# Antibody substitutions at the surface of a MoaD/ThiS family protein

The starting design is an antibody Fv, made of heavy and light variable domains, set against a MoaD/ThiS family protein from Nitrospira. All structures and outcomes here come from prediction, and none is measured.

Target: MVTIELLGQLQTVDGERDVAVELTAPVSVRQVIQRQGIQLRHLLQLIREKKVLVTINKKIASDDSLVHDGDAIRLVGHDGFGGSGLGPTHS

Starting design: VH: QVQLVESGGGVVQPGRSLRLSCAASGFTLSKYDMHWVRQAPGKGLEWVAVIDYDGGDTSYIESVKGRFTISRDNSKNTLYLQMNSLRVEDTAVYYCALLLWTRTSSIDNWGQGTLVTVSS VL: DVVMTQSPLSLAVTLGQPASISCRSTQSRLGSNGNKYVNWFQQRPGQSPRRLIYKVSNRDSGVPDRFSGSESGTDFTLKISRVEAEDVGLYYCMQEAQLPYTFGQGTKVEIK

This is the structural model for those sequences.
């Protein structure tokens, strides 16, 4: 089980802040997020634009860092004042 | 009025290429993630690919990875599917689709489909 | 890949009677925090697909309230409370919880 915590103003498509993910093999943080389909897809742009701080097990990481089963991922929005943790499909 | 219109389908031999287009009117394509969904004759629906609203991220079913490329030109309000190295099993009607829902809205729009037939 | 298995594959219903289509997933997690990302689509003969239900039970705009969706564990159900002639066609479930997105194999609904 991998956990993903969304901090700052980041949310799932449903406004939730915690996601649990089953992982069968190590993949990158970006791939973990891509695999969550509609729930997290809106975050991919923010990650590409470096507007999201990524940590794995409380250590600084990146969207290319490998995730292993049991890891705790945190995604923290850098643009906390803008409130843009959601993509343009949330207008 | 909101409309999606696919074009570019036809009959081709295996190994050849086709490019499908999906022209959007009545709304701004650059606001939305877009999908391609296909349906082989007499068969069910199969999701093929998705592209982010800005084109920054794409995803595909495994059987088309490396052969198909989903893309968009937001200045032309148009979605594309470049299909290379076509195989007989790619024979299908191809739909472009806008499949959005949020906490506050939902949008469901499909084109009429364009037929791709791959045969020798 | 998540497999969505529909049952029945074909259904003949008397006009005005209820119909029920089920869809079972191979994955116990199709979302998080009680949210399940399972949709239902209708395809009338000769037409493009149309989404009826998103996220288990939310009707899209313009979808009649005789259509409803529900879940129990890994099972998802589309119900038509009173089948009308216009309801003839193919019905598909679809999951959006994990890429690649996957449809069920479809259920053909006919009037007998």
């Amino acid at each position: 089980m991998v956990t993903i915590e969304l901090l700052g103003q980041l949310q799932t498509v449903d406004g939730e802040r915690d996601v649990a993910v089953e992982l069968t093999a190590p993949v990158s943080v970006r791939q973990v997020i891509q695999r969550q389909g509609i729930q997290l897809r809106h975050l991919l742009q923010l990650i590409r634009e470096k507007k999201v701080l990524v940590t794995i097990n409380k250590k600084i990481a990146s969207d290319d860092s490998l995730v292993h089963d049991g890891d705790a991922i945190r995604l923290v929005g850098h643009d906390g004042f803008g409130g843009s943790g959601l993509g343009p499909t949330h207008s | 009025q909101v409309q999606l219109v696919e074009s570019g389908g036809g009959v081709v031999q295996p190994g050849r290429s086709l490019r499908l287009s999906c022209a959007a009117s009545g709304f701004t394509l650059s606001k939305y993630d877009m999908h391609w969904v296909r349906q082989a004759p007499g068969k069910g629906l199969e999701w093929v690919a998705v592209i982010d609203y800005d084109g920054g991220d794409t995803s595909y079913i495994e059987s088309v990875k490396g052969r198909f490329t989903i893309s968009r030109d937001n200045s032309k309000n148009t979605l594309y599917l470049q299909m290379n190295s076509l195989r007989v099993e790619d024979t299908a009607v191809y739909y472009c689709a806008l499949l959005l829902w949020t906490r506050t809205s939902s949008i469901d729009n499909w084109g009429q489909g364009t037929l791709v037939t791959v045969s020798s | 890949d998540v497999v969505m298995t529909q049952s029945p594959l074909s259904l003949a219903v008397t006009l005005g009677q209820p119909a029920s289509i089920s869809c079972r997933s191979t994955q116990s997690r199709l979302g998080s925090n009680g949210n399940k990302y399972v949709n239902w689509f209708q395809q009338r003969p000769g037409q493009s697909p149309r989404r009826l239900i998103y996220k288990v039970s939310n009707r899209d705009s313009g979808v009649p309230d005789r259509f409803s969706g529900s879940e129990s564990g890994t099972d998802f159900t589309l119900k038509i409370s009173r089948v009308e002639a216009e309801d003839v066609g193919l019905y598909y479930c679809m999951q959006e919880a994990q890429l690649p997105y996957t449809f069920g194999q479809g259920t053909k609904v006919e009037i007998k």

Residues are numbered sequentially along each chain, without an antibody numbering scheme. Heavy Asp33, Asp52, Asp54 and Asp57 face the target's helical Arg41 and Arg48. The light CDR1 and CDR2 loops meet the target loop bearing Asp14 and Glu16, while light CDR3 follows the target backbone from Arg35 to Ile38. Between them, heavy Trp101 rests on target Val13 and Ile38.

## Light E96D

Light Glu96, in CDR3, lies against target Ile38, and their backbones share a hydrogen bond. With aspartate here, predicted affinity is far lower, and no reliable binding pose emerges. Since the charge is preserved, the missing methylene may matter for packing or loop shape.

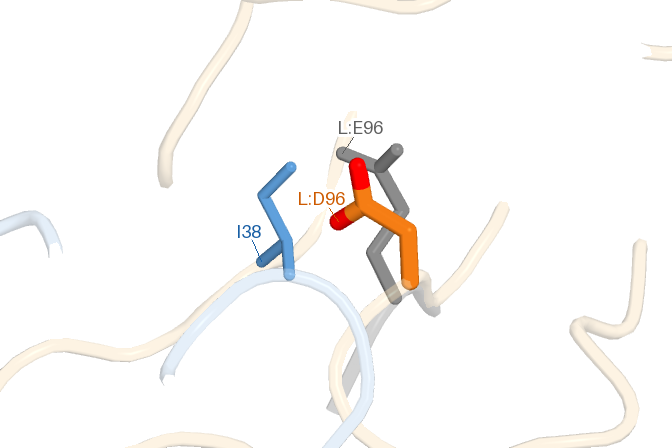
Light E96D laid onto the earlier pose by target Ile38, with the old side chain gray, the new one orange and the target blue. The close-ups each come from a single predicted structure, whose polar contacts are dashed; the description keeps to bonds found in a majority of the models.

## Light K55T

Light Lys55, in CDR2, leans on target Asp14 and forms a salt bridge with it. The threonine design scores far below the start, and its placement on the target is uncertain. A short, neutral side chain probably supplies neither the reach nor the charge that Asp14 favors.

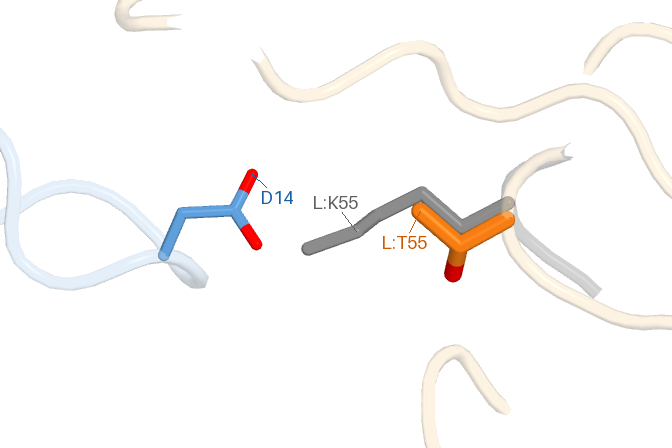
Light K55T superimposed on the earlier pose beside target Asp14.

## Heavy D57N

Heavy Asp57, in CDR2, touches target Gln34 and Leu44, hydrogen-bonds to Gln34, and holds Arg41 through a salt bridge and a backbone hydrogen bond. Asparagine is computed to be strongly unfavorable, leaving no dependable pose. The amide is similar in size, so the likely cause is lost charge or altered hydrogen bonding.

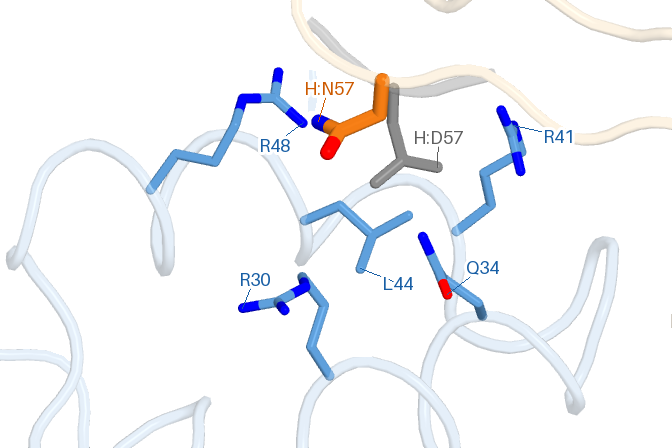
Heavy D57N overlaid on the earlier pose among target Gln34, Arg41, Leu44 and Arg48.

## Light N35L

Light Asn35, in CDR1, sits against target Asp14. Leucine ranks far worse, and the complex cannot be modelled with confidence. A hydrocarbon side chain plausibly makes a poor neighbor for a carboxylate that needs water or polar partners.

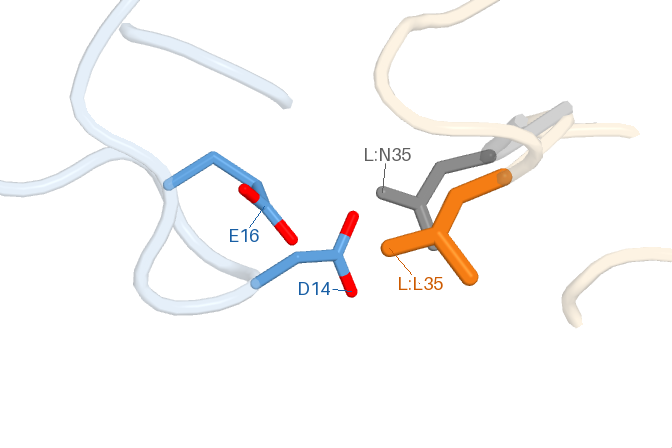
Light N35L placed on the earlier pose near target Asp14 and Glu16.

## Heavy L100F

Heavy Leu100, in CDR3, has no consistent contact with the target. Phenylalanine scores above the starting design, and this becomes the running best. The ring reaches His90, near the target's C terminus, and heavy Asp54 settles against target Gln45. Added packing may explain the gain, which comes even though heavy Asp57 loses its salt bridge to target Arg41.

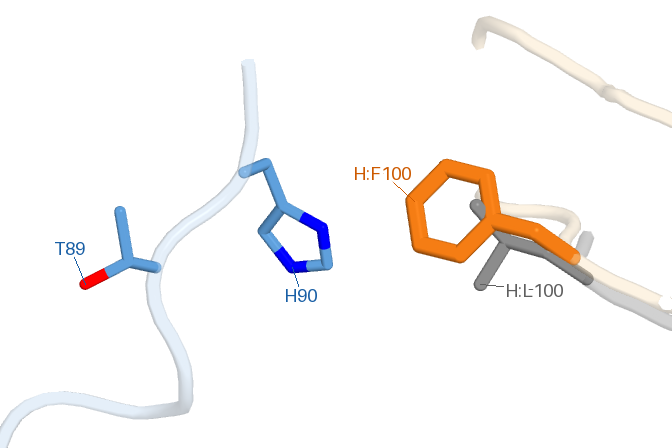
Heavy L100F with target Thr89 and His90.

## Light N35S

Serine now replaces light Asn35, the neighbor of target Asp14. The design ranks worse than the running best and is set aside. Serine hydrogen-bonds to Asp14, but light Asn33 loses contact with target Glu16. Together with leucine, this suggests that the position favors both the polarity and the size of asparagine.

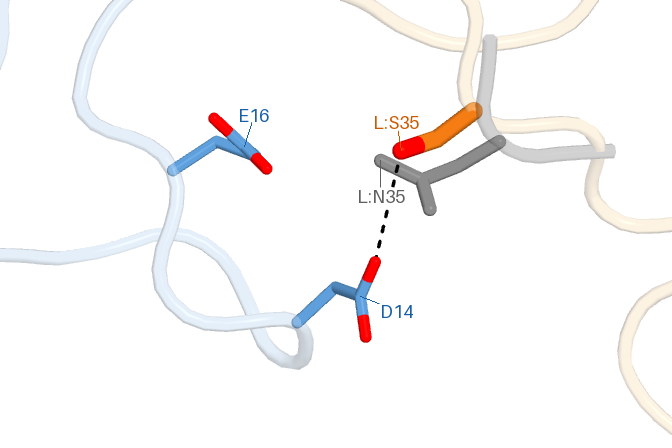
Light N35S beside target Asp14 and Glu16.

## Heavy Y53K

Heavy Tyr53, in CDR2, hydrogen-bonds to target Gln45 and lies against both it and Pro88. Predicted affinity is higher with lysine, which joins Phe100 in the running best. Lysine only grazes Gln45, while heavy Asp57 switches its salt bridge from target Arg48 to Arg41. The tyrosine contacts appear dispensable, but the new ones do not clearly explain the gain.

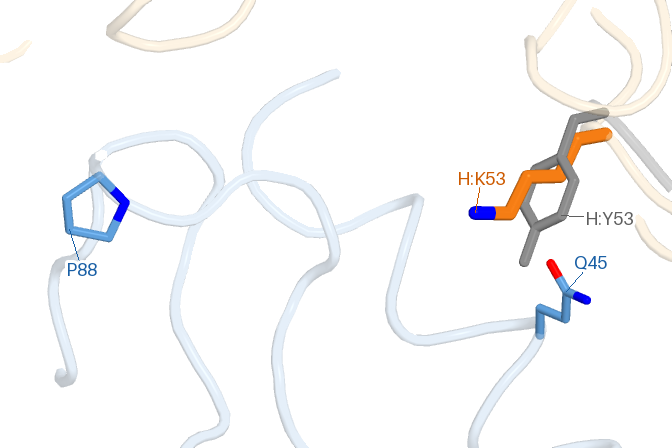
Heavy Y53K near target Gln45 and Pro88.

## Light Y101L

Light Tyr101, in CDR3, covers target Gly37 and hydrogen-bonds to the Ile38 backbone. Leucine scores about level with the running best, so tyrosine stays. Leucine makes no lasting contact, but heavy Phe100 now meets target Gly37, Ile38 and Arg41. One ring may be compensating for the other.

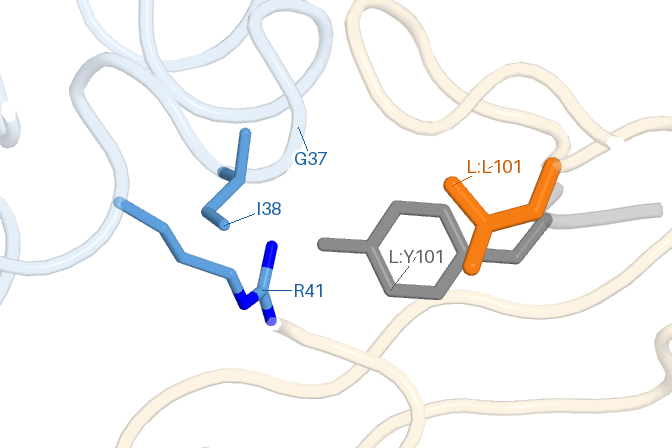
Light Y101L with target Gly37, Ile38 and Arg41.

## Heavy D54Y

Heavy Asp54, in CDR2, touches target Gln45 and forms a salt bridge with Arg48, though it also lies near the like-charged Glu49. Tyrosine is computed to be unfavorable and is not kept. It preserves the Gln45 contact but cannot form the salt bridge, whose loss apparently outweighs any relief from repulsion.

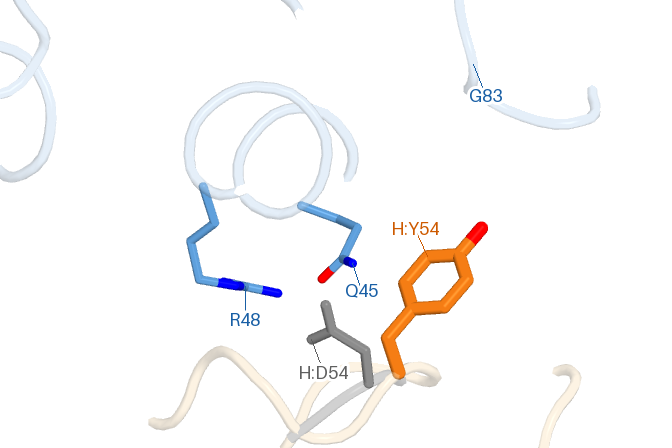
Heavy D54Y among target Gln45, Arg48 and Gly83.

## Heavy D54N

Asparagine keeps the approximate shape of heavy Asp54, the partner of target Arg48, without its charge. This design scores far below the running best. The amide touches and hydrogen-bonds to target Gln45 but does not engage Arg48. Both neutral replacements therefore point to the value of the charge, although the contacts do not show why asparagine fares worse than tyrosine.

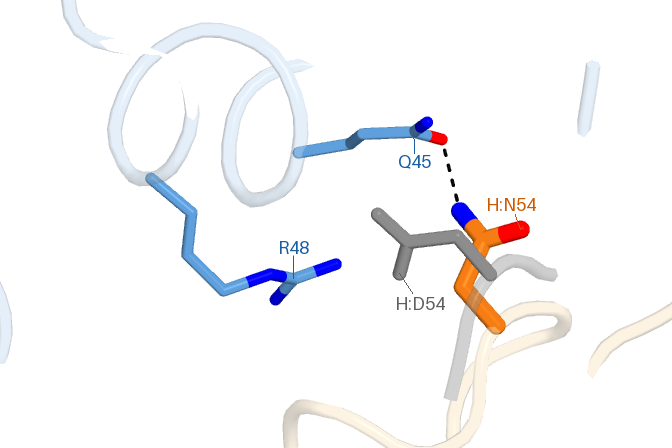
Heavy D54N beside target Gln45 and Arg48.

## Heavy G56D

Heavy Gly56, in CDR2, only brushes target Arg48. Aspartate makes predicted affinity much lower, and glycine is retained. The new side chain packs against Arg48 and forms a salt bridge, while heavy Asp54 loses its contact with target Gln45. The loop may need glycine's backbone freedom, or another carboxylate may crowd an already acidic stretch.

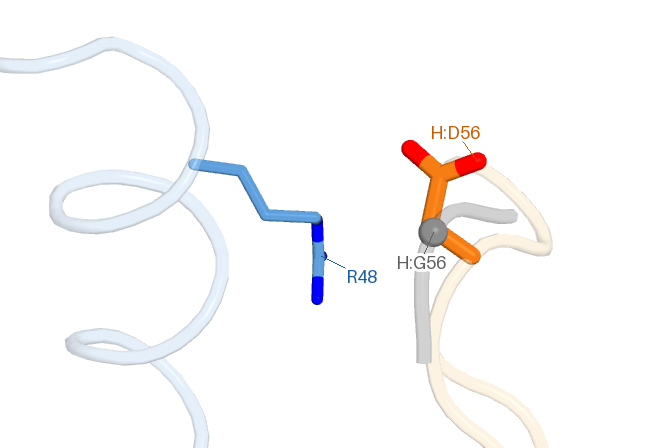
Heavy G56D next to target Arg48.

## Light G34R

Light Gly34, in CDR1, makes no persistent target contact. Arginine ranks better and is carried forward with heavy Phe100 and Lys53. It forms a salt bridge with target Glu16, which also gains hydrogen bonds from light Ser32 and Asn35 as Ser32 leaves target Gln39. The benefit probably comes from surrounding this acidic residue with complementary partners.

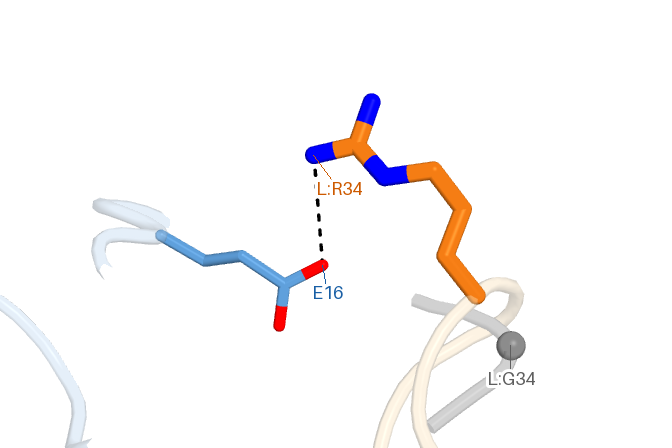
Light G34R facing target Glu16.

## Heavy D52W

Heavy Asp52, in CDR2, forms salt bridges with target Arg41 and Arg48. With tryptophan, predicted affinity is essentially unchanged, and the running best stands. The indole lies against target Gly37, Ile38 and Arg41, while heavy Asp54 also loses its bridge to Arg48. Broad packing seems to offset the missing ion pairs.

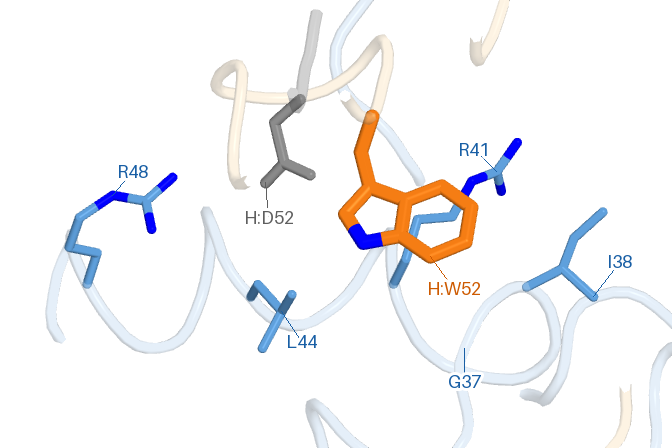
Heavy D52W among target Gly37, Ile38, Arg41 and Arg48.

## Heavy D52E

Glutamate lengthens heavy Asp52, the link between the two target arginines, by one methylene. The design ranks worse and is dropped. Only the bridge to Arg48 survives, and heavy Asp57 loses its backbone hydrogen bond with Arg41. Engaging Arg41 may be what counts here: aspartate does so by charge and tryptophan by packing, whereas glutamate does neither.

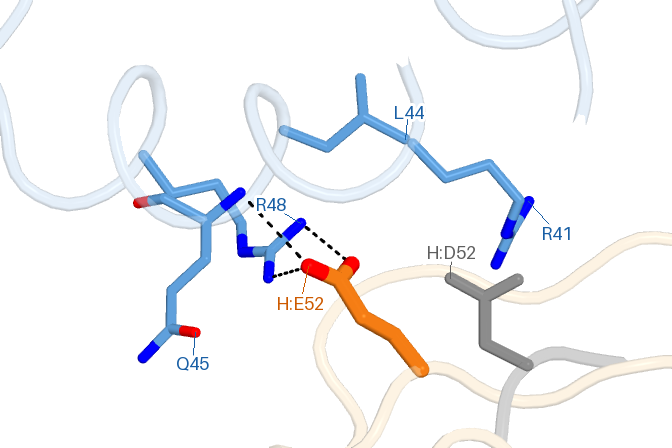
Heavy D52E with target Arg41 and Arg48.

## Heavy D33N

Heavy Asp33, in CDR1, forms a salt bridge with target Arg41. Asparagine is computed to be highly unfavorable and is not adopted. It hardly reaches Arg41, the pose shifts, and heavy Val50 also loses contact with that arginine. The ion pair likely helps fix the antibody's orientation.

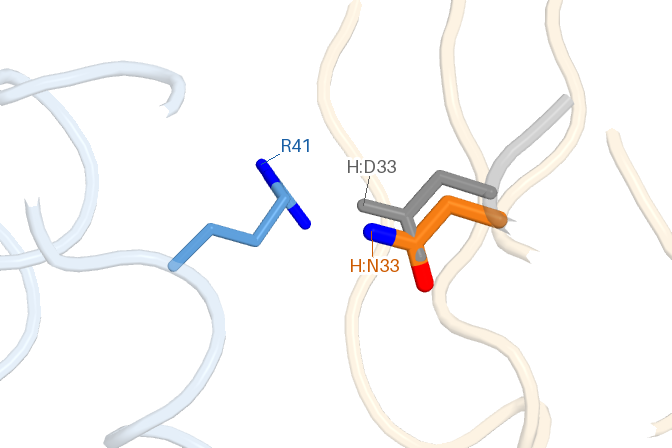
Heavy D33N beside target Arg41.

## Heavy S59T

Heavy Ser59, in CDR2, makes only glancing contact with target Arg41. Threonine ranks about the same, so serine remains. Its contact is equally marginal, suggesting that the extra methyl group has little to do at this edge of the interface.

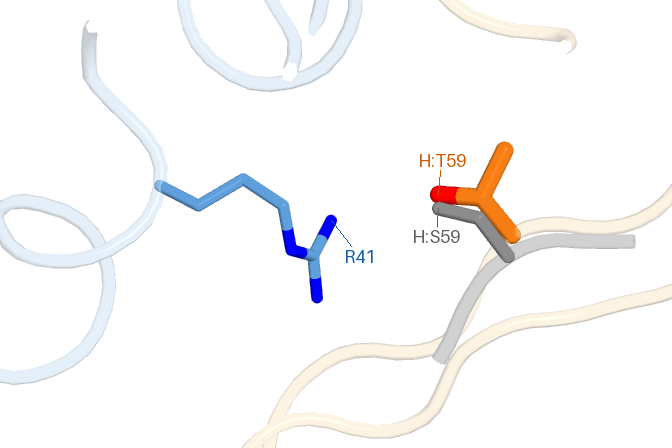
Heavy S59T near target Arg41.

## What the target favors

The best design overall carries heavy Y53K + heavy L100F + light G34R. It ranks far better than the start, and its interface is predicted with confidence.

Final design: VH: QVQLVESGGGVVQPGRSLRLSCAASGFTLSKYDMHWVRQAPGKGLEWVAVIDKDGGDTSYIESVKGRFTISRDNSKNTLYLQMNSLRVEDTAVYYCALLFWTRTSSIDNWGQGTLVTVSS VL: DVVMTQSPLSLAVTLGQPASISCRSTQSRLGSNRNKYVNWFQQRPGQSPRRLIYKVSNRDSGVPDRFSGSESGTDFTLKISRVEAEDVGLYYCMQEAQLPYTFGQGTKVEIK

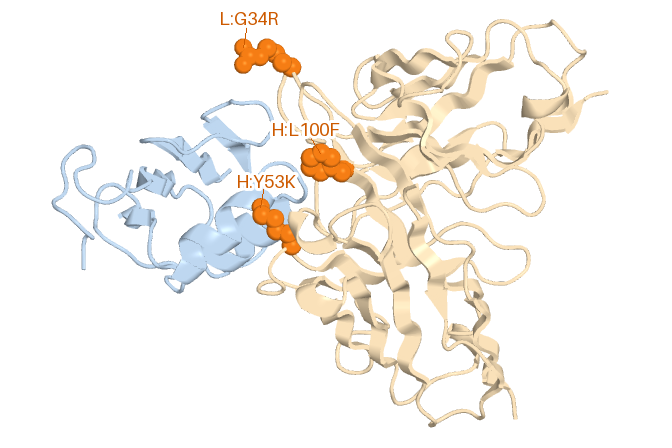
The final complex, with the target pale blue, the antibody pale orange and the changed side chains as orange spheres.

The predictions favor an antibody that answers two oppositely charged patches. Target Arg41 and Arg48 call for aspartates at heavy 33 and 54, with another at heavy 57 beside Gln34 and Arg41. Heavy 52 accepts aspartate or tryptophan. Target Asp14 and Glu16 call for long basic side chains at light 55 and 34, with asparagine at light 35.

Between the patches, target Ile38 is best met by glutamate at light 96, with heavy Trp101 and light Tyr37 supplying untested aromatic contacts. Phenylalanine at heavy 100 and lysine at heavy 53 are favored, although neither keeps a steady target contact in the final model. Light 101 tolerates leucine, and heavy 59 tolerates threonine.

The models disfavor neutralizing heavy Asp33, Asp54 or Asp57, lengthening heavy Asp52 to glutamate, shortening light Glu96, placing leucine or serine at light 35, and replacing heavy Gly56 with another acid. At this surface, a new salt bridge or a chemically conservative substitution is no guarantee of higher predicted affinity.